The target is Holliday junction resolvase: MAMRGYYGEKRRINEMRKAGWIGFRLTGTVGDLSYGADVVFLRRNPFNGEIEVRIEQIKFTSKDVYYFDKRARSEWKRLRKLSEKLKIPCYFVVYFKNKGKVVLKVNGEPPKSVRL

The starting antibody Fv, numbered sequentially along each chain: VH: QVQLQQPGAELVKPGASVKLSCKASGYTFTNAAVHWVKQRPGRGLEWIGRIVPKDGETKYNEKFKSKATLTVDKPSSTAYMQLSSLTSEDSAVYYCARYERVYGEDLTYWGQGTTLTVSS VL: QAVVTQESALTTSPGETVTLTCRSSTGADPDANGVNWVQEKPDHLFTGLIGGSINRMPGVPARFSGSLIGDKAALTITGAQTEDEAIYFCALFSGNQMVFGGGTKLTVL

The two are predicted to dock like this:
């Protein structure tokens, strides 16, 4: 549970660093509990030189399909509200063990499920 | 309406330098980076570099670091690219393009290009 | 030193759906870097279509859409039209360099 979530977030931060992103885990209560956000990423955008921010919720599954359960749908809705309020893009990133990932931009309603 | 105006053509001699212009209108010039791209027939597109007008920060393709110098003139909303020590390899169409990020969306607008001919 | 790979040519017919792909040789993640799609028509007319891999530029017809498929970015034209015959380039930053793909020549017969 907690260790698996931490490992997934650490893995994502390492991947994003290769593209110049600096990731901050929202360890503690406010960012995680209030907004459904796991990591805030910052970089200087190489296209235009501006500071760029994106926020991610990171999921990990050993299955071939990830279903949006009650908790995940709640996190999506909270991230959507945050994205609309701050005008910052927010994403769900779902890792499939030993396979790959799906990246979903948070807008509208979440899908019922996702797979590679 | 965003527009990037470039002269249609430039004719120069080998060994000379040229300063290509890109006049921006329809947006706040300091809000977006200006990129420069080279196109030769059959060779696709090559990114030369970009400049951020707000602070003058540049990034260059390593291939063009000794060839191109990017500058801006904020009062006239004009970006410039100087090409030095011209050879026939520099004959090409050169585009400026504006890149801006809004809510994580990259917006790109292109000039019509300047045809540079390097000929004796 | 990244190379961005695109199909060299594709042929489609009016009304058909066609998908163009774009991939970096270094495996650069297209969601992290953002991919831009640009259309070139005759007389060096360049029009930005898609920015940030998925976002359609203002004024671009809805039949154009951008998506991410594994380590590739994709441009899909749903219901191709004869006027869509053009060369399509993708571009991304890799290691502080913007790299263009070689372009895909789309023929609509």
């Amino acid at each position: 549970m907690a260790m698996r979530g931490y490992y997934g977030e650490k893995r994502r931060i390492n991947e994003m660093r290769k593209a110049g992103w600096i990731g901050f885990r929202l360890t503690g209560t406010v960012g995680d509990l209030s907004y459904g956000a796991d990591v805030v990423f910052l970089r200087r955008n190489p296209f235009n030189g501006e500071i760029e921010v994106r926020i991610e919720q990171i999921k990990f599954t050993s299955k071939d399909v990830y279903y949006f359960d009650k908790r995940a749908r709640s996190e999506w809705k909270r991230l959507r509200k945050l994205s609309e309020k701050l005008k910052i893009p927010c994403y769900f990133v779902v890792y499939f063990k030993n396979k790959g990932k799906v990246v979903l931009k948070v807008n509208g309603e979440p899908p019922k499920s996702v797979r590679l | 309406q965003v527009q990037l105006q470039q002269p249609g053509a430039e004719l120069v001699k080998p060994g000379a330098s040229v300063k290509l212009s890109c006049k921006a209108s329809g947006y706040t010039f300091t809000n977006a980076a200006v990129h420069w791209v080279k196109q030769r027939p059959g060779r696709g597109l090559e990114w030369i570099g970009r400049i951020v007008p707000k602070d003058g920060e540049t990034k260059y393709n390593e291939k063009f670091k000794s060839k191109a110098t990017l500058t801006v003139d904020k009062p006239s909303s004009t970006a410039y690219m100087q090409l030095s020590s011209l050879t026939s390899e520099d004959s090409a169409v050169y585009y400026c393009a504006r890149y801006e990020r809004v809510y994580g969306e990259d917006l790109t607008y292109w000039g019509q290009g300047t045809t540079l001919t390097v000929s004796s | 030193q990244a190379v961005v790979t695109q199909e060299s040519a594709l042929t489609t017919s009016p009304g058909e759906t066609v998908t163009l792909t774009c991939r970096s040789s270094t495996g650069a993640d297209p969601d992290a870097n953002g991919v831009n799609w640009v259309q070139e028509k005759p007389d060096h007319l360049f029009t930005g279509l898609i920015g940030g891999s998925i976002n359609r530029m203002p004024g671009v017809p809805a039949r154009f859409s951008g998506s991410l498929i594994g380590d590739k970015a994709a441009l899909t034209i749903t219901g191709a039209q004869t006027e869509d015959e053009a060369i399509y380039f993708c571009a991304l930053f890799s290691g502080n360099q913007m790299v263009f793909g070689g372009g895909t020549k789309l023929t609509v017969l």

All structures and binding effects here are computed estimates that only experiments could confirm.

Problem: Is VL p.Asn33Tyr predicted to harm or help the complex?

Solution: Help, and this design becomes the reference, the best so far, on which the next step builds. In CDR-L1, asparagine only grazes target Ala19, Arg43 and Phe47. Tyrosine packs against Ala19 and hydrogen-bonds to the Lys18 backbone, so its longer reach probably suits this target helix. That apparently outweighs losing a bond from VL Asp31 to target Arg54 and some packing by VL Ile54.

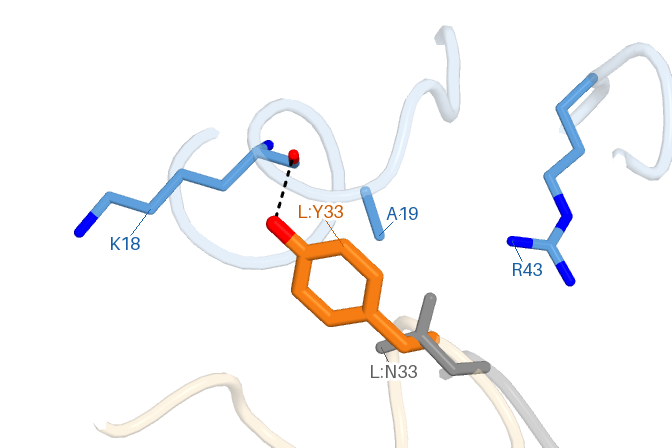
VL p.Asn33Tyr near target Lys18, Ala19 and Arg43, with the old side chain gray, the new one orange and target residues blue. In every panel, a dashed line is a polar contact in that particular model; the text follows the consensus of the predictions, so the two can differ.

Problem: Could VL p.Asp29Tyr + VL p.Ile54Lys give the binder a tighter predicted hold?

Solution: No, a far looser one, and the reference stays. VL Asp29 forms a salt bridge with target Lys101, despite acidic Glu15 nearby, and tyrosine cannot supply that charge. In CDR-L2, the new lysine may repel target Lys105, which isoleucine only brushes. The variant has no reliable pose, so either mutation could be responsible.

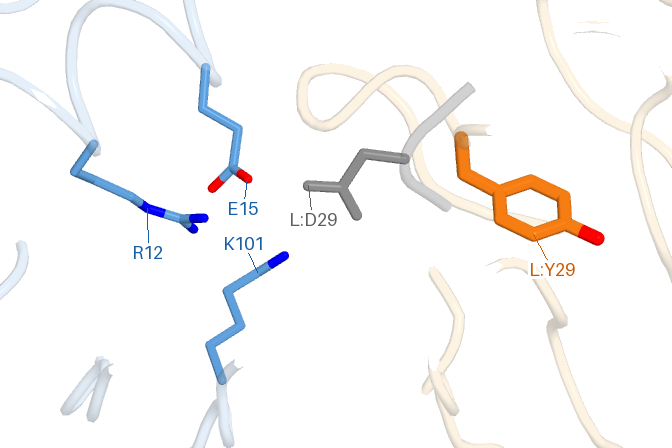
VL p.Asp29Tyr laid onto the earlier design's pose, beside target Arg12, Glu15 and Lys101.

Problem: Tighter or looser predicted binding after VH p.Tyr103His + VL p.Ala32Trp?

Solution: Much looser, so both are dropped. VH Tyr103 in CDR-H3 rests on target Lys87. VL Ala32 sits against target Met16, close enough to make backbone hydrogen bonds with Trp21 and Arg43. Tryptophan may be too large there, but with two mutations and no dependable pose, the cause is uncertain.

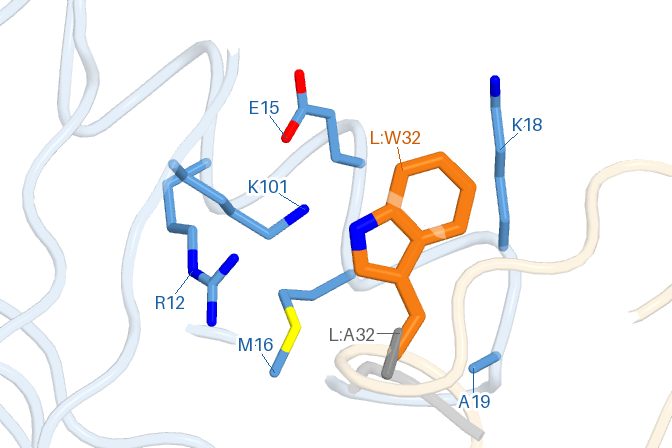
VL p.Ala32Trp among target Arg12, Glu15, Met16, Lys18, Ala19 and Lys101.

Problem: Is VH p.Arg101Lys + VL p.Tyr33Asn expected to be harmful or helpful?

Solution: Harmful, and the reference stands. VH Arg101 packs against target Glu52, whereas lysine only skims Asn48 and Glu50. Restoring VL Asn33 gives up the bond to target Lys18 and the packing on Ala19. This reversal of the first step could explain the decline, leaving lysine's share unknown.

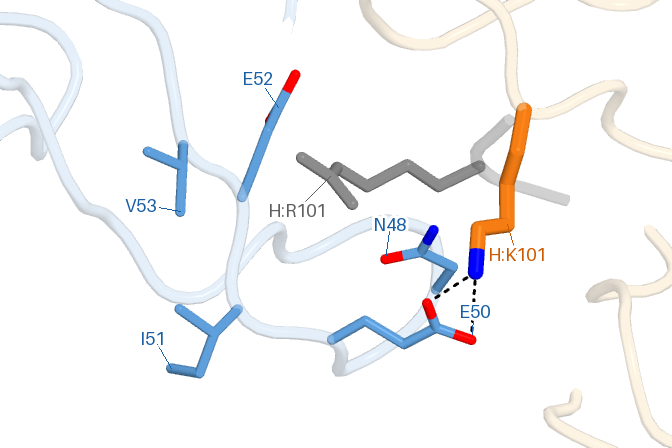
VH p.Arg101Lys beside target Asn48, Glu50 and Glu52.

Problem: Could VH p.Asp106Ala + VL p.Asp29Leu tighten the modelled hold?

Solution: No, it loosens greatly, and neither is kept. VH Asp106 has no consistent target contact in this reference, while leucine at VL 29 removes the charge that pairs with target Lys101. Again no trustworthy pose emerges. Both uncharged replacements of VL Asp29 fare badly, suggesting its charge matters, though neither comes alone.

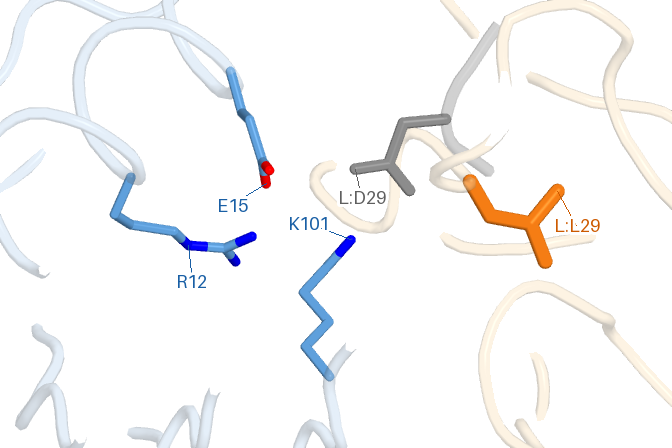
VL p.Asp29Leu near target Arg12, Glu15 and Lys101.

Problem: Tighter or looser computed binding after VH p.Lys54Arg + VH p.Glu100Gln?

Solution: Tighter, and both enter the reference. At VH 54 in CDR-H2, arginine keeps lysine's salt bridge with target Glu50. At VH 100, glutamine grazes target Asn48 just as glutamate does. Arginine's broader charged group may pair better, but the unchanged contacts neither explain the gain nor assign it to one mutation.

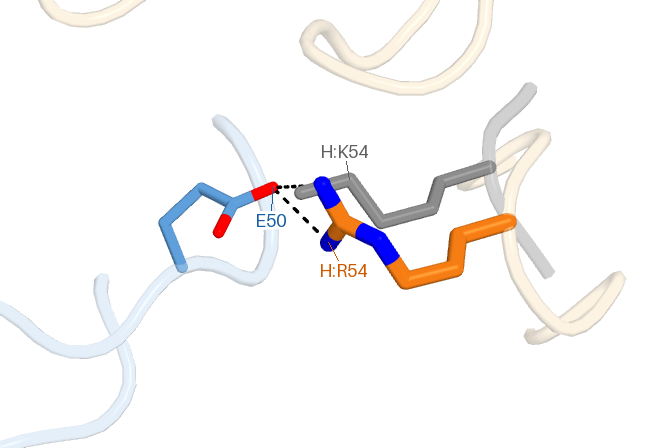
VH p.Lys54Arg beside target Glu50.

Problem: Is VH p.Val52Phe predicted to harm or help the complex?

Solution: Harm it, by a wide margin, so valine stays. This CDR-H2 valine lightly touches target Asn48 and Gly49, and phenylalanine packs against Asn48. The added contact brings no benefit, perhaps because the ring crowds the turn between two target strands.

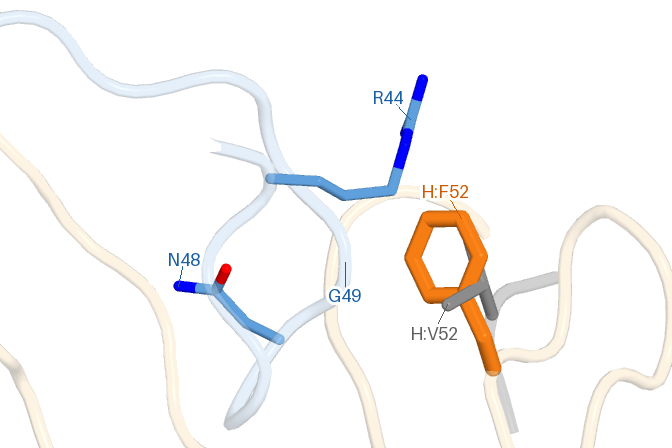
VH p.Val52Phe near target Arg44, Asn48 and Gly49.

Problem: Could VH p.Tyr99Met + VL p.Phe93His give a tighter predicted hold?

Solution: No, a looser one, and the reference is unchanged. Methionine at VH 99 still meets target Phe47. In CDR-L3, VL Phe93 covers target Pro46 and Phe47, but histidine retains only Phe47. Large aromatic rings probably cradle this nonpolar loop tip better, though the two effects cannot be separated.

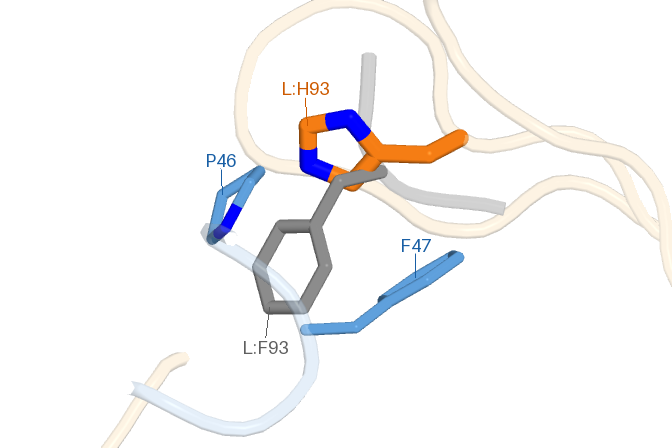
VL p.Phe93His beside target Pro46 and Phe47.

Problem: Tighter or looser modelled binding after VH p.Tyr103Asn?

Solution: Neither, really, so the reference keeps tyrosine. The smaller asparagine also rests against target Lys87, which suggests this contact does not need an aromatic ring.

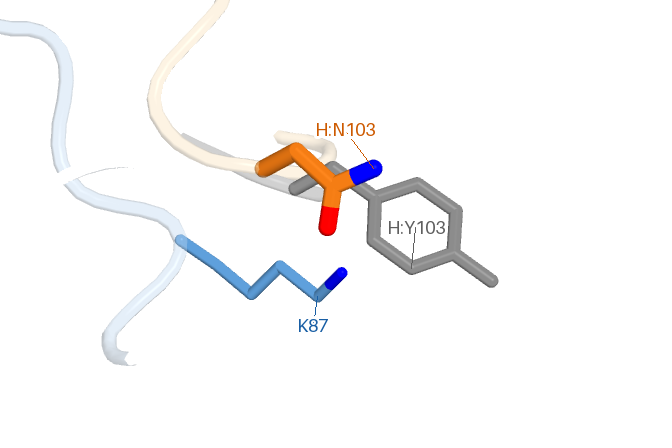
VH p.Tyr103Asn next to target Lys87.

Problem: Is VH p.Tyr103Leu computed to be harmful or helpful?

Solution: Harmful, and it is set aside. Leucine loses the contact with target Lys87 and finds no steady substitute. Tyrosine and asparagine both carry a polar group, which may suit this charged neighbor better than pure hydrocarbon does.

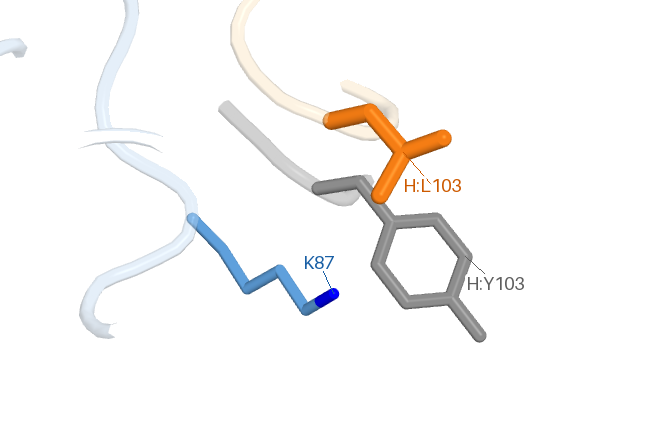
VH p.Tyr103Leu next to target Lys87.

Problem: Could VH p.Arg101Leu + VL p.Ile54Tyr tighten the predicted hold?

Solution: Yes, and both are carried forward. VH Leu101 packs on target Glu52 as arginine does, so a positive charge seems dispensable there. Where VL Ile54 only brushes target Tyr91 and Lys105, tyrosine lies against Tyr91 and Val103. Framework VL Leu68 also gains contact with target Lys101. Fuller coverage of these strands is a plausible reason, although neither mutation is tested alone.

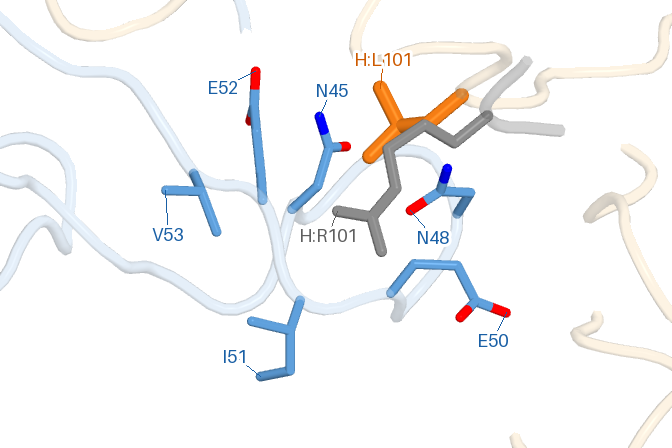
VH p.Arg101Leu near target Asn45, Asn48, Glu50 and Glu52.

Problem: Tighter or looser computed binding after VL p.Phe93Trp?

Solution: About the same, and phenylalanine remains. Tryptophan covers the same target residues, Pro46 and Phe47. The position appears to accept either large aromatic, with nothing gained from extra size.

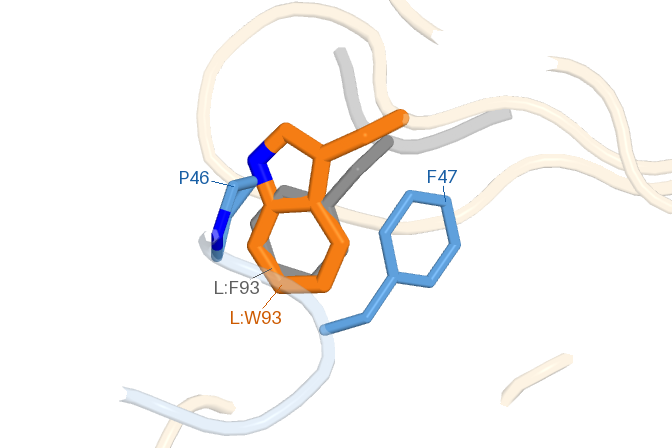
VL p.Phe93Trp beside target Pro46 and Phe47.

Problem: Is VH p.Ala33Pro + VL p.Leu92Gln expected to harm or help the complex?

Solution: Harm it severely, so the reference holds. Proline in CDR-H1 still meets target Asn48, and VL 92 still just grazes target Phe47. The losses lie elsewhere: VH His35 stops packing on target Phe47, VH Arg50 loses its bond to the target's Pro46 backbone, and VH Arg54 parts from target Glu50. Either mutation might distort the site that receives this loop.

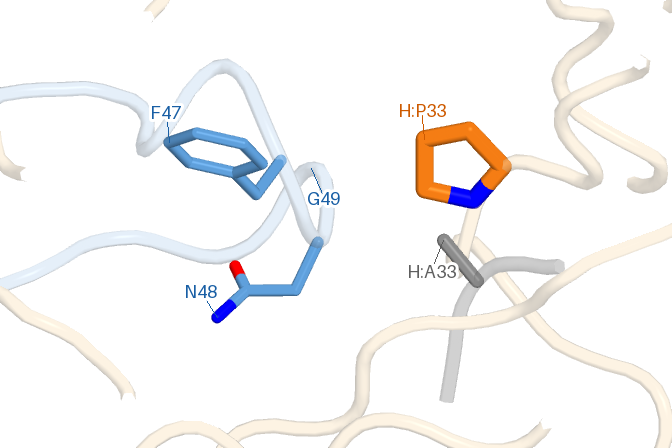
VH p.Ala33Pro near target Phe47, Asn48 and Gly49.

Problem: Could VH p.Ala33Leu + VL p.Ala32Ser give a tighter modelled hold?

Solution: No, a much looser one, and both alanines stay. VH Leu33 reaches target Phe47 as well as Asn48, while VL Ser32 trades target Met16 and Trp21 for Ala19 and Arg43. The pose shifts, adding VL contacts with target Val103 and Lys105 but breaking the bonds from VH His35 and VH Arg50 to the target loop's backbone. Those bonds, also partly lost in the previous step, may matter more than extra packing.

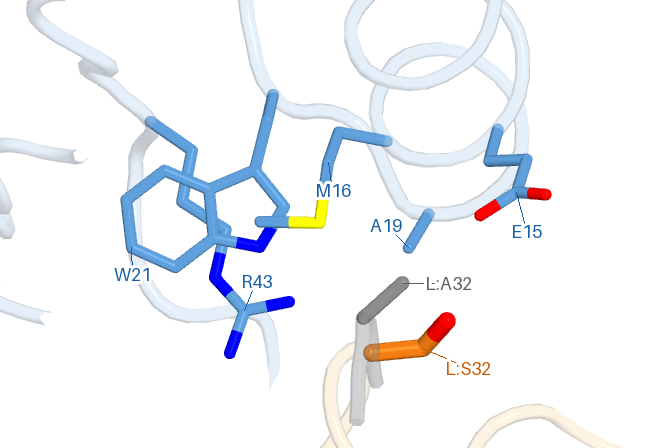
VL p.Ala32Ser among target Glu15, Met16, Ala19, Trp21 and Arg43.

Problem: Tighter or looser predicted binding after VH p.Pro53Ile + VL p.Asn55Asp?

Solution: Tighter, making this the reference. In CDR-L2, aspartate turns a hydrogen bond with target Lys105 into a salt bridge. VH 53 has no steady target contact before or after, yet VH Asn31 now packs on target Glu50 and VH Val52 on target Gly49. Charge pairing, a subtly resettled CDR-H2 or both could account for the gain.

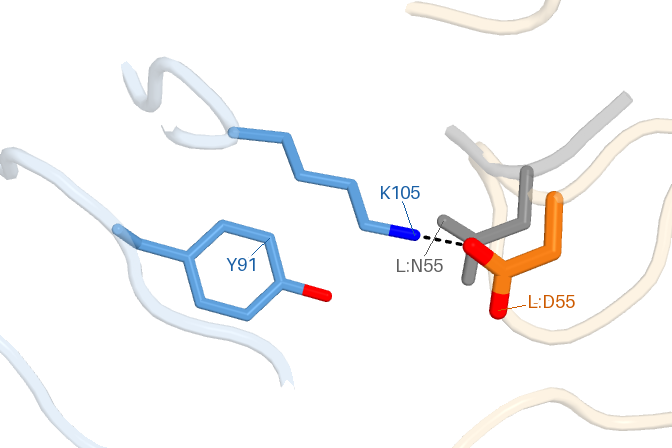
VL p.Asn55Asp near target Tyr91 and Lys105.

Problem: Is VH p.Tyr103Asn predicted to be harmful or helpful in this reference?

Solution: Neither; it is roughly neutral again, and tyrosine is retained. Both residues contact target Lys87, so the tolerance seen earlier survives the intervening mutations.

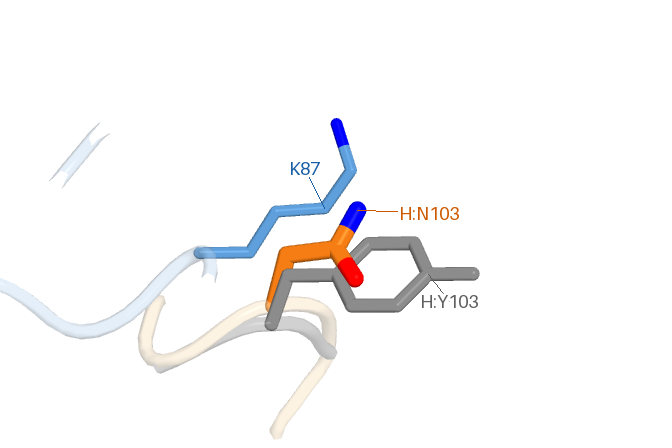
VH p.Tyr103Asn beside target Lys87.

Problem: Could VH p.Val52Phe + VL p.Ser94Ala tighten the computed hold?

Solution: No, it loosens, and the reference stays. VL 94 has no steady target contact in either form. VH Phe52 adds target Asn48 to valine's contact with Gly49, but VH Arg50 loses its bond to the target's Pro46 backbone, and VH Asp55 and VH Glu57 lose their salt bridges with target Arg44. Phenylalanine is the likelier cause, since it also fares badly alone.

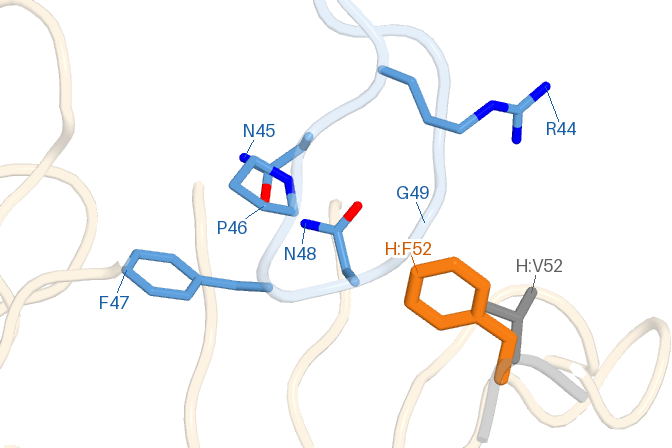
VH p.Val52Phe along the target segment from Arg44 to Gly49.

The best design overall, predicted to bind far better than the start, is: VH: QVQLQQPGAELVKPGASVKLSCKASGYTFTNAAVHWVKQRPGRGLEWIGRIVIRDGETKYNEKFKSKATLTVDKPSSTAYMQLSSLTSEDSAVYYCARYQLVYGEDLTYWGQGTTLTVSS VL: QAVVTQESALTTSPGETVTLTCRSSTGADPDAYGVNWVQEKPDHLFTGLIGGSYDRMPGVPARFSGSLIGDKAALTITGAQTEDEAIYFCALFSGNQMVFGGGTKLTVL

It carries VH p.Pro53Ile + p.Lys54Arg + p.Glu100Gln + p.Arg101Leu and VL p.Asn33Tyr + p.Ile54Tyr + p.Asn55Asp, and its modelled interface is well defined.

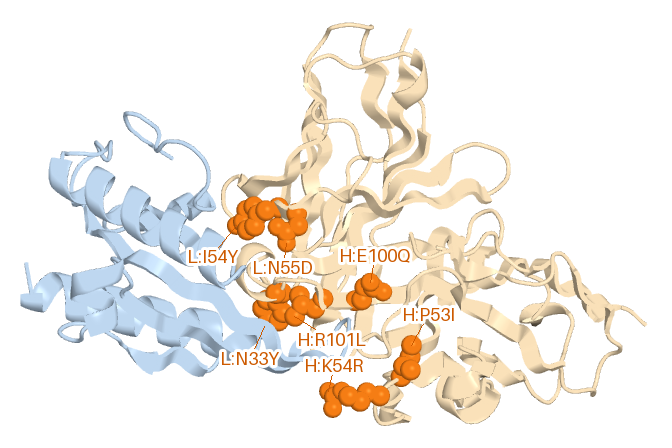
The whole final complex, with the target pale blue, the binder pale orange and side chains that differ from the start as orange spheres.

The predictions favor a close fit around the target's Pro46–Asn48 loop. VH Tyr99, VL Met98 and a large aromatic at VL 93 surround target Phe47, while VH His35 and VH Arg50 bond to the loop's backbone. Beside this core, they favor tyrosine at VL 33 against the target helix, and a polar group at VH 103 near target Lys87. The best design also lays VL Tyr54 on target Tyr91 and Val103, and VH Leu101 on target Glu50 and Glu52.

They also favor matched charges: VL Asp29 with target Lys101, VL Asp31 with target Arg12 and Arg54, VL Asp55 and VH Glu105 with target Lys105, VH Asp55 and Glu57 with target Arg44, and VH Arg54 with target Glu50.

They argue against phenylalanine at VH 52 and leucine at VH 103. More tentatively, since these mutations come only in pairs, they discourage removing the charge at VL 29 or replacing the small alanines at VH 33 and VL 32.